Biochemist: The surface this antibody Fv covers on its target, a bacterial nucleotidyltransferase, takes in the N-terminal helix, the C-terminal strand and nearby loops. Numbering runs sequentially along each chain.

The target is: MADRTDLKAALKIVEKYAELLKETMDVKGVYLFGSFVRGGFDEDSDIDVAVISDEFNGDIVDDTLKLMRIRRKVDNRIEPHPFLAKDFNENNPFVRELMSNNIKVA

The starting antibody is: VH: QVQLKESGPGLVAPSQSLSITCTVSGFSLTDYDVHWVRQPPGKGLEWLGVILNLGLKFYNSALMSRLSINRDNSKSQVFLKLNSLQTDDTAIYYCARGGPLFANSPDYWGQGTLVTVSA VL: DIQMTQSPASLSASVGETVTITCRASENIFFNLAWYQHKQGKSPQLLVYNLMFLAEGVPSRFSGSGSGTQFSLKINSLQPEDFGSYYCQHTVSSRRTFGGGTKLEIK

In silico complex, binder last:
């Protein structure tokens, strides 16, 4: 069962990830979501992170790989989800779900 | 240094519209969310809505038919508009900065501006 | 909508005492809870976010705890500047409901 210590650790990991992302790209937002904010995670759970930037090219595979190259310097449990800033709006069903339960880290 | 300041009309008649401007300094509206909160006399705090750094907006569901939030990033201003005023809309209105270091929770608040809705 | 029930509505205490204020949510809000201090004539001030993290500049005598639907703000060794009103707020989704407040008065 998830507890306060595990969330605190996940936030610290995502904060470091956000710092590294900002060194390499223009980051418009970083959100922790998924099981770590709902409290249903364990030590094997992915750390779901939404990353918003104008610098993504819009190809989900390429954009995700860019984010994964950076996560290896932090924690391999990070599961990055790239978004173009223009696609981060209320018409996107994933954005609506994300905004229902998240912690904005950056 | 981070500052927010509300500017509103003071006294407004019922059925009219309320417009309040939040002028910010020390940060960019493209980097931080801005929340609106009010406190009626003798009552607790009531969250009104938020505009995110990316421009997405969310409103208190009880007020959303009468409420809009807009901004002008180049002027560092956020605007609150509340239509069809009633006397129970009398309150101190605050704007407050949220994101990214404090996870959706407003950290810096304006001093507030009192708006009285009276015939 | 998620309702926040805060208790007690008012509380009297002396400098040096320890107090606890509670907040109950109508449904599971996970870690999505904040605490604010609001003194008359001042703006509200964030104390605790995401259940247990202290905002910048907040003394360590403040602490937040709880889980699911039951939450507490504890203030150890009260100081004169701690008297005022306290509010919890859920931060789940786009809606952000405050509790009814607790007025902490000097005894």
């Amino acid at each position: 069962m998830a507890d306060r210590t595990d969330l605190k650790a996940a936030l610290k990991i995502v904060e470091k990830y956000a710092e590294l992302l900002k060194e390499t790209m223009d980051v418009k937002g970083v959100y922790l979501f998924g099981s770590f904010v709902r409290g249903g995670f364990d030590e094997d759970s992915d750390i779901d992170v939404a990353v918003i930037s104008d610098e993504f090219n819009g190809d989900i595979v390429d954009d995700t790989l860019k984010l994964m190259r950076i996560r290896r310097k932090v924690d391999n449990r990070i599961e990055p989800h790239p978004f173009l800033a223009k696609d981060f709006n209320e018409n996107n069903p994933f954005v609506r779900e994300l905004m229902s339960n998240n912690i904005k880290v950056a | 240094q981070v500052q927010l300041k509300e500017s509103g009309p003071g006294l407004v008649a019922p059925s009219q519209s309320l417009s309040i401007t939040c002028t910010v300094s020390g940060f960019s509206l493209t980097d931080y969310d801005v929340h609106w909160v009010r406190q009626p006399p003798g009552k607790g705090l009531e969250w009104l809505g938020v505009i995110l750094n990316l421009g997405l907006k969310f409103y208190n569901s009880a007020l959303m038919s009468r409420l809009s939030i807009n901004r002008d990033n180049s002027k560092s201003q956020v605007f609150l508009k509340l239509n069809s005023l009633q006397t129970d809309d009398t309150a101190i209105y605050y704007c407050a900065r949220g994101g990214p270091l404090f996870a959706n929770s407003p950290d810096y608040w304006g001093q507030g501006t009192l708006v009285t809705v009276s015939a | 909508d998620i309702q926040m029930t805060q208790s007690p509505a008012s509380l009297s205490a002396s400098v040096g005492e320890t107090v606890t204020i509670t907040c109950r949510a109508s449904e599971n809000i996970f870690f999505n809870l904040a605490w604010y201090q609001h003194k008359q004539g001042k703006s509200p001030q964030l104390l605790v976010y995401n259940l247990m993290f202290l905002a910048e500049g907040v003394p360590s005598r403040f602490s937040g705890s709880g889980s699911g639907t039951q939450f507490s703000l504890k203030i150890n060794s009260l100081q004169p500047e701690d008297f005022g009103s306290y509010y919890c707020q859920h931060t789940v989704s786009s809606r952000r409901t405050f509790g009814g407040g607790t007025k902490l008065e000097i005894k």

Structural biologist: Every structure and binding outcome here is a computed estimate, and none has been measured.

Biochemist: Is complex formation favoured or disfavoured by heavy-chain L56N with light-chain N50Y?

Structural biologist: Strongly disfavoured, in the prediction. In the parent, meaning the best design so far, heavy-chain Leu56 rests against target Asn89 and Glu90, and light-chain Asn50 against target Ile103. The candidate has no reliable pose, so lost hydrophobic contact and crowding by tyrosine are only possibilities.

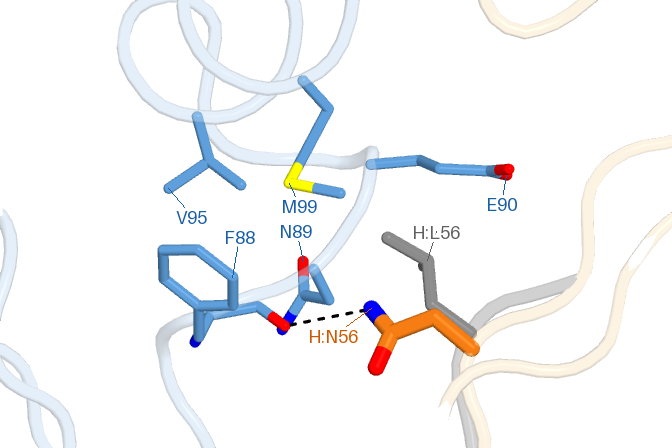
Heavy-chain L56N is shown with the old side chain gray, the new one orange, and target residues including Phe88, Asn89 and Glu90 blue. These views use one predicted model apiece and draw its polar contacts as dashes; the text follows the consensus of the predictions, so the two can differ.

Biochemist: Does heavy-chain F102W with light-chain F53L weaken binding?

Structural biologist: No, it greatly strengthens predicted binding, and this becomes the parent. In CDR-H3, Phe102 has no stable contact, whereas tryptophan nestles among target Leu11, Val14, Glu15, Leu32, Ile103 and Val105, with a backbone hydrogen bond to Val105. Light-chain Leu53 keeps target Lys8 but gives up Leu11. The larger indole plausibly fills a hydrophobic groove between helix and strand, though neither substitution is tested alone.

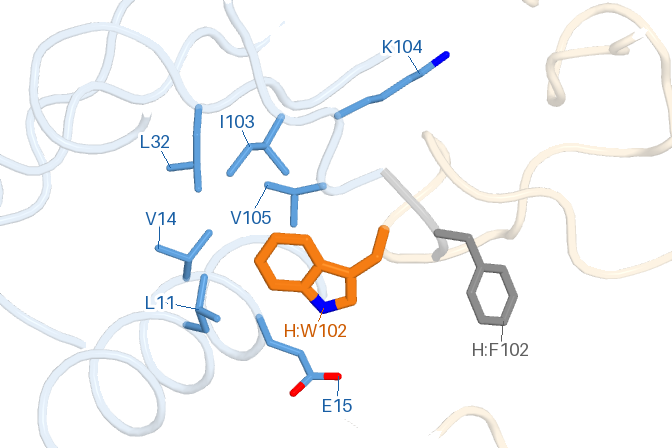
Heavy-chain F102W is shown with target Leu11, Val14, Leu32, Ile103 and Val105.

Biochemist: Does binding get worse or better with heavy-chain L52V and L54I?

Structural biologist: Much worse, the model suggests. In CDR-H2, position 52 only grazes the target either way. Leu54 touches target Lys28 and Phe88, isoleucine keeps only Phe88, and heavy-chain Leu56 loses that same ring. Beta-branched side chains may fit this patch less well.

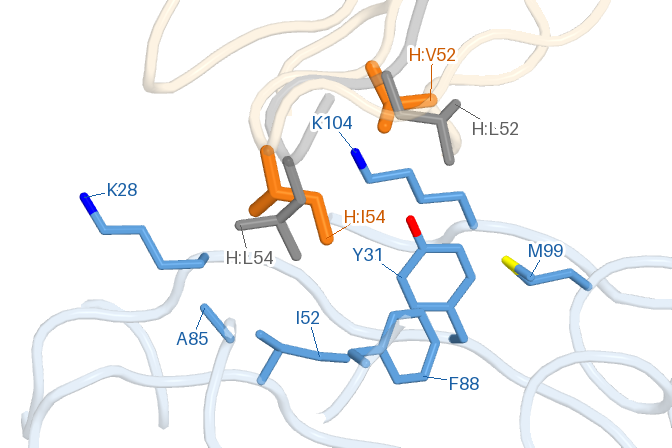
Heavy-chain L54I and L52V appear with target Lys28, Tyr31, Phe88 and Met99.

Biochemist: Do heavy-chain D33G and L54Y favour or disfavour the complex?

Structural biologist: They are predicted to disfavour it heavily. Heavy-chain Asp33 forms a salt bridge with target Lys104, which glycine cannot do, and tyrosine may be too bulky where Leu54 meets target Lys28 and Phe88. No dependable pose emerges to check either idea.

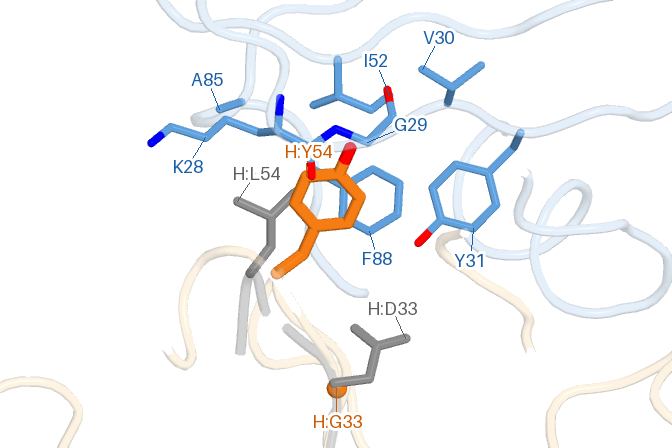
Heavy-chain L54Y and D33G are overlaid on the parent's pose near target Lys28, Tyr31 and Phe88.

Biochemist: Is binding weakened by heavy-chain P100F with light-chain F31M?

Structural biologist: Yes, predicted binding falls sharply. Heavy-chain position 100 trades its backbone hydrogen bond to target Lys22 for contact with Ala106. Light-chain Phe31 covers target Leu7, Leu11, Phe36 and Ile103, but methionine reaches only Leu7, suggesting that this hydrophobic patch suits a broad ring. Heavy-chain Trp102 also loses its contact with target Ile103 and its bond to Val105.

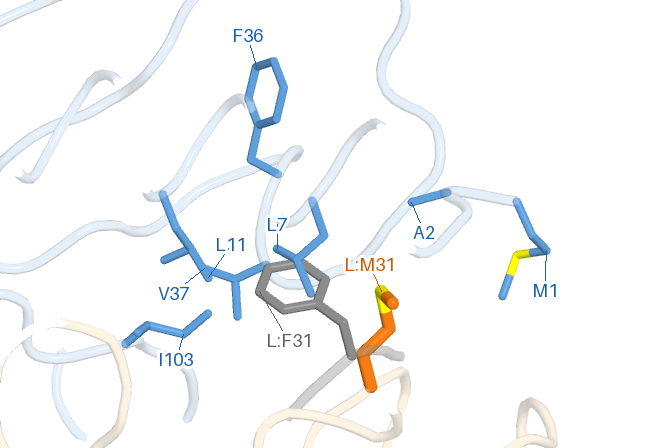
Light-chain F31M is shown with target Leu7, Leu11, Phe36 and Ile103.

Biochemist: Is binding worse or better with heavy-chain L54F and light-chain L51F?

Structural biologist: Worse, as modelled. Heavy-chain position 54 still meets target Lys28 and Phe88, and light-chain position 51 still just brushes target Leu7. However, the antibody shifts, perhaps to accommodate the rings. Despite new hydrogen bonds elsewhere, heavy-chain Leu101 and Trp102 lose target Glu19 and Leu11, respectively.

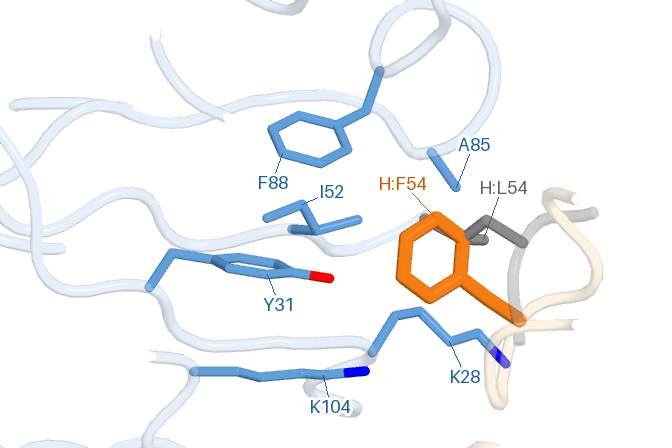
Heavy-chain L54F appears with target Lys28, Tyr31 and Phe88.

Biochemist: Is the complex favoured or disfavoured by heavy-chain F58V and W102L?

Structural biologist: Greatly disfavoured, by computation. Heavy-chain Phe58 lies against target Met99 and Trp102 fills the groove, but neither smaller replacement holds a lasting contact, and the pose moves. Hydrophobicity without enough reach seems insufficient, though the two effects cannot be separated.

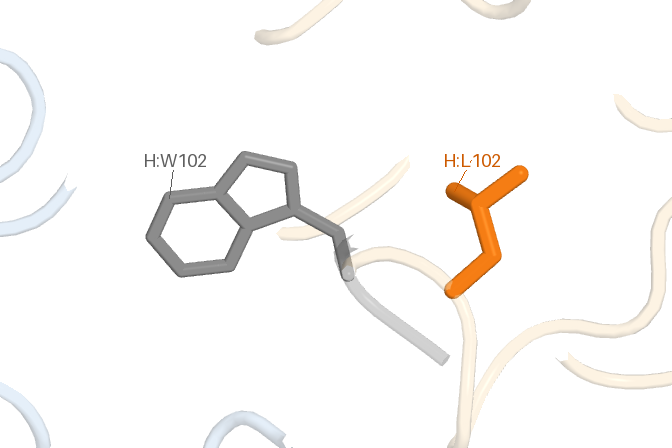
Heavy-chain W102L is shown with the parent laid onto the candidate's pose and no target residue within drawing range.

Biochemist: Do heavy-chain D33Q and P100L weaken binding?

Structural biologist: Yes, a large loss is expected. Glutamine lacks the charge that pairs Asp33 with target Lys104. Leucine may loosen CDR-H3 where the Pro100 backbone bonds to target Lys22. Both explanations are inferences, since the candidate cannot be placed with confidence.

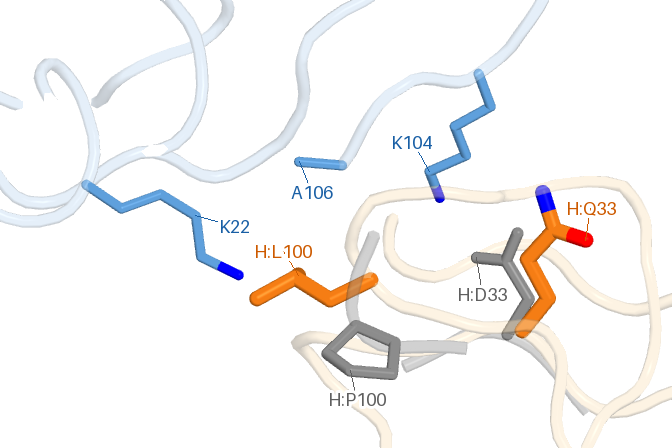
Heavy-chain P100L and D33Q are overlaid on the parent's pose beside target Lys22, Lys104 and Ala106.

Biochemist: Do light-chain F30L and N32T make binding worse or better?

Structural biologist: Worse, according to the prediction. Light-chain Phe30 lies over target Arg38 and Gly39, while leucine meets Leu7 instead. Position 32 keeps target Ile103. Heavy-chain Ala103 also loses its backbone bond with target Lys104, so the disturbance appears to spread beyond CDR-L1.

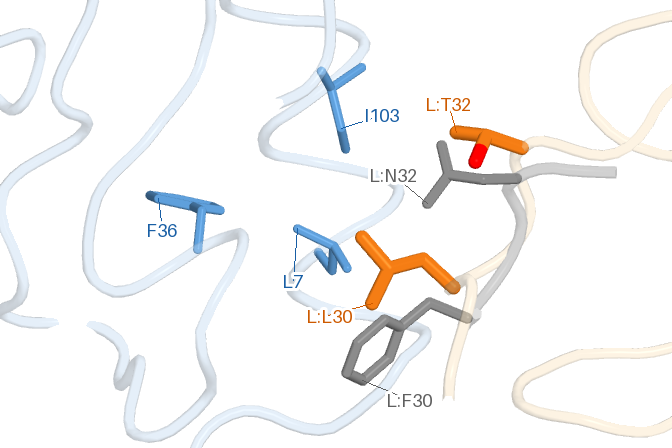
Light-chain F30L and N32T appear near target Leu7, Phe36 and Ile103, with the parent laid onto the candidate's pose.

Biochemist: Is association favoured or disfavoured by light-chain V92T and S93R?

Structural biologist: Strongly disfavoured, in the model. In CDR-L3, Val92 pairs backbone to backbone with target Asn102, and Ser93 skims target Met99 and Ser100. Arginine might crowd this close approach, but there is no trustworthy pose to show it.

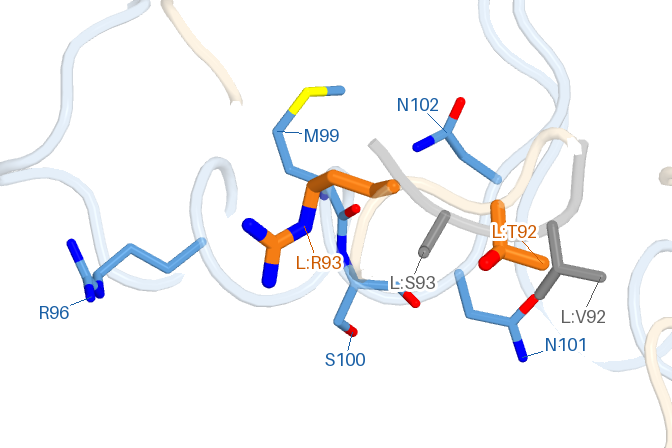
Light-chain S93R and V92T are overlaid on the parent's pose near target Arg96, Met99, Ser100 and Asn102.

Biochemist: Do light-chain F30Q and T91N weaken binding?

Structural biologist: Yes, computed binding is far weaker. Glutamine keeps the contacts of Phe30 with target Arg38 and Gly39 and adds a hydrogen bond to the Arg38 backbone. Position 91 hardly reaches target Asn102 before or after. Light-chain Met52 loses target Leu7, but the contacts do not explain so large a drop.

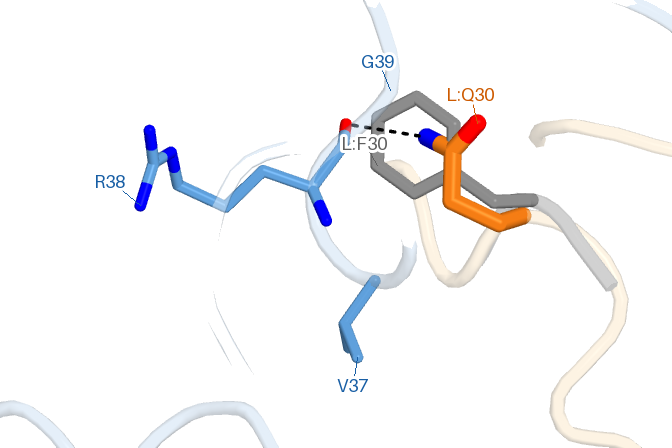
Light-chain F30Q is shown with target Val37, Arg38 and Gly39.

Biochemist: Does binding get worse or better with heavy-chain N53T and light-chain T91R?

Structural biologist: Far worse is the prediction. Heavy-chain Asn53 hydrogen-bonds to both target Lys104 and the Lys28 backbone, a span threonine may be too short for. Light-chain Thr91 sits just at the edge of target Asn102, where arginine would add bulk and charge. The candidate's placement is too uncertain to say more.

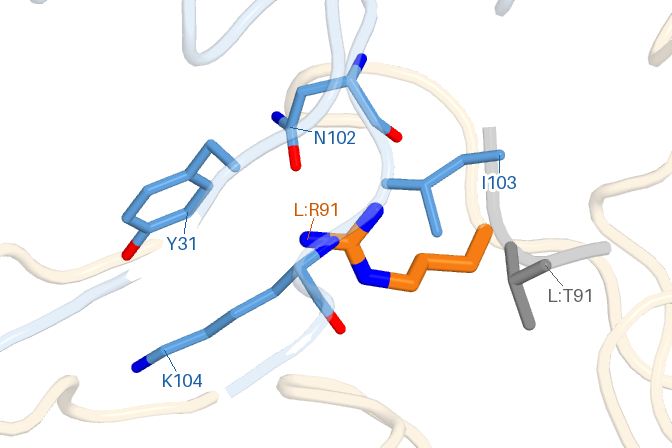
Light-chain T91R is overlaid on the parent's pose near target Tyr31, Asn102, Ile103 and Lys104.

Biochemist: Do heavy-chain D31P and D33Y favour or disfavour complex formation?

Structural biologist: They are expected to disfavour it severely, and no convincing pose results. Heavy-chain Asp31 only brushes target Lys28, but proline could distort CDR-H1, and Tyr33 cannot form the salt bridge to target Lys104. Three replacements of Asp33 now point to that charge mattering, although each comes with another substitution.

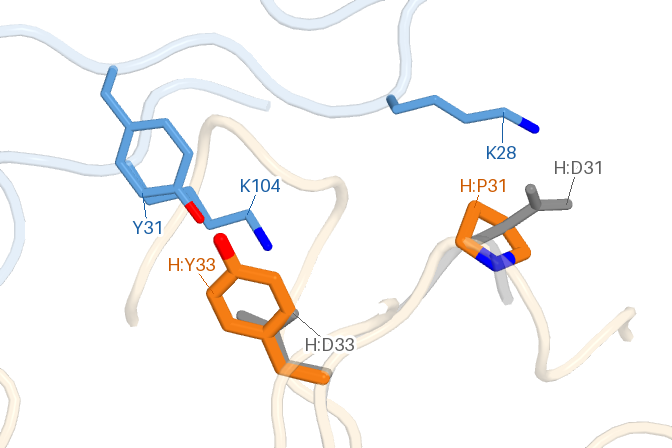
Heavy-chain D33Y and D31P are overlaid on the parent's pose beside target Lys28, Tyr31 and Lys104.

Biochemist: Is binding weakened by light-chain F30Q and M52L?

Structural biologist: No, predicted binding looks about the same, so the parent stays. Gln30 again covers target Arg38 and Gly39 and bonds to the Arg38 backbone. Leu52, like methionine, touches target Arg4, Leu7 and Lys8. Glutamine therefore seems tolerated, which casts suspicion on T91N in the earlier pairing.

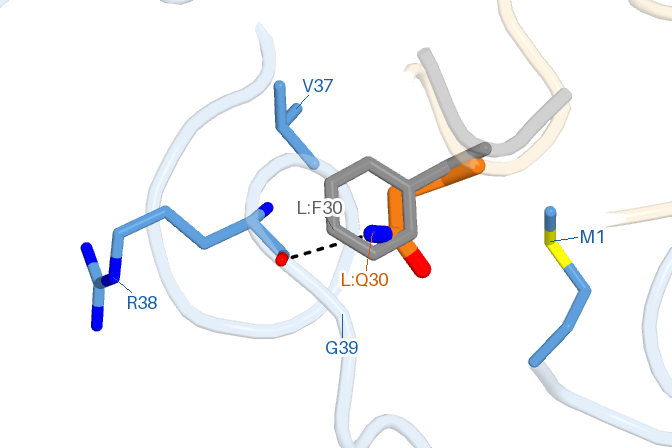
Light-chain F30Q appears with target Met1, Val37, Arg38 and Gly39.

Biochemist: Is binding worse or better with heavy-chain G98P and light-chain M52F?

Structural biologist: Better, as computed, and both carry forward. Heavy-chain position 98 has no persistent contact either way, and light-chain Phe52 keeps target Leu7 and Lys8 while dropping Arg4. The contacts do not account for the gain. Proline might stiffen CDR-H3, or the ring might cover the helix more snugly.

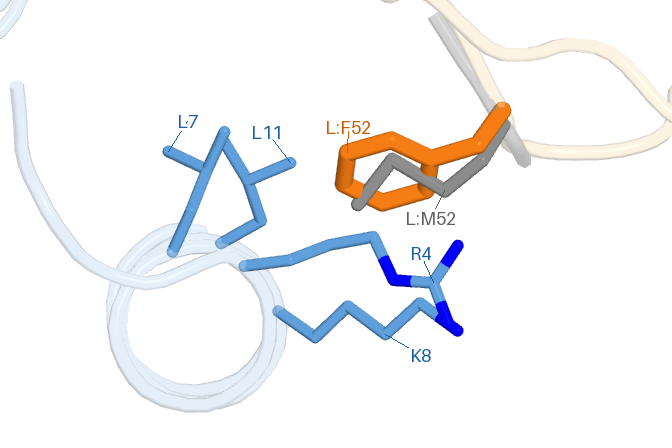
Light-chain M52F is shown with target Arg4, Leu7, Lys8 and Leu11.

Biochemist: Is the complex favoured or disfavoured by heavy-chain P100S and L101I?

Structural biologist: Favoured, in the prediction, and both are kept. Proline bonds to target Lys22 through its backbone, whereas serine can use its hydroxyl. Leu101 touches target Glu15 and Glu19, while isoleucine lies against Ala18, Glu19 and Lys22. Heavy-chain Trp102 loses target Glu15 and its backbone bond to Val105, so a closer fit farther along the helix may outweigh those losses.

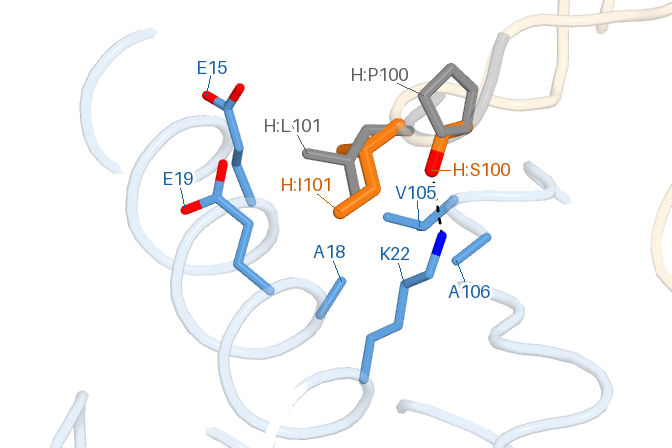
Heavy-chain L101I and P100S appear with target Glu15, Ala18, Glu19 and Lys22.

Biochemist: Which design comes out best overall?

Structural biologist: That candidate, which is predicted to bind far better than the start. It carries heavy-chain G98P, P100S, L101I and F102W, with light-chain M52F and F53L.

Its sequence is: VH: QVQLKESGPGLVAPSQSLSITCTVSGFSLTDYDVHWVRQPPGKGLEWLGVILNLGLKFYNSALMSRLSINRDNSKSQVFLKLNSLQTDDTAIYYCARPGSIWANSPDYWGQGTLVTVSA VL: DIQMTQSPASLSASVGETVTITCRASENIFFNLAWYQHKQGKSPQLLVYNLFLLAEGVPSRFSGSGSGTQFSLKINSLQPEDFGSYYCQHTVSSRRTFGGGTKLEIK

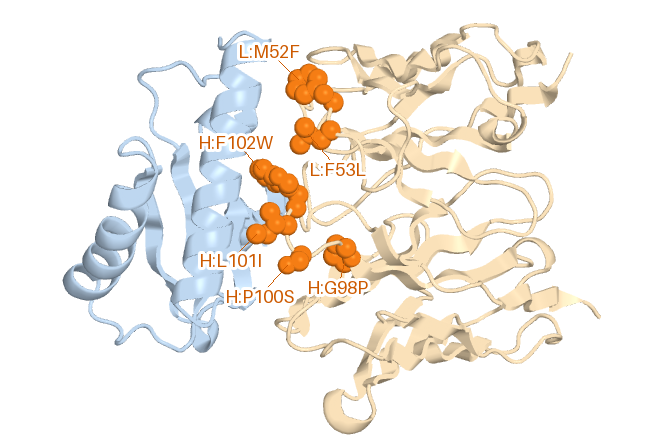
The whole final complex shows the target pale blue, the antibody pale orange, and side chains that differ from the start as orange spheres.

Biochemist: What does this target want from a binder?

Structural biologist: The predictions favour a large aromatic at heavy-chain 102, in the groove lined by target Leu11, Val14, Leu32, Ile103 and Val105. Beside it, heavy-chain Ser100 and Ile101 offer the helix a hydroxyl and a branched hydrophobe. Target Lys104 is best met by acidic heavy-chain Asp33 and the Asn53 amide, and target Phe88 and Met99 by heavy-chain Leu54, Leu56 and Phe58. Light-chain phenylalanines at 31 and 52 suit the patch around target Leu7, while light-chain 30 appears to accept phenylalanine or glutamine. Backbone hydrogen bonds from CDR-H3 and CDR-L3 hold the target's C-terminal stretch.

Because substitutions come in pairs, individual blame is tentative. Still, the predictions argue against removing the charge at heavy-chain 33, shrinking heavy-chain 102, replacing the ring at light-chain 31, putting aromatic or beta-branched residues at heavy-chain 54, or placing arginine at light-chain 91 or 93.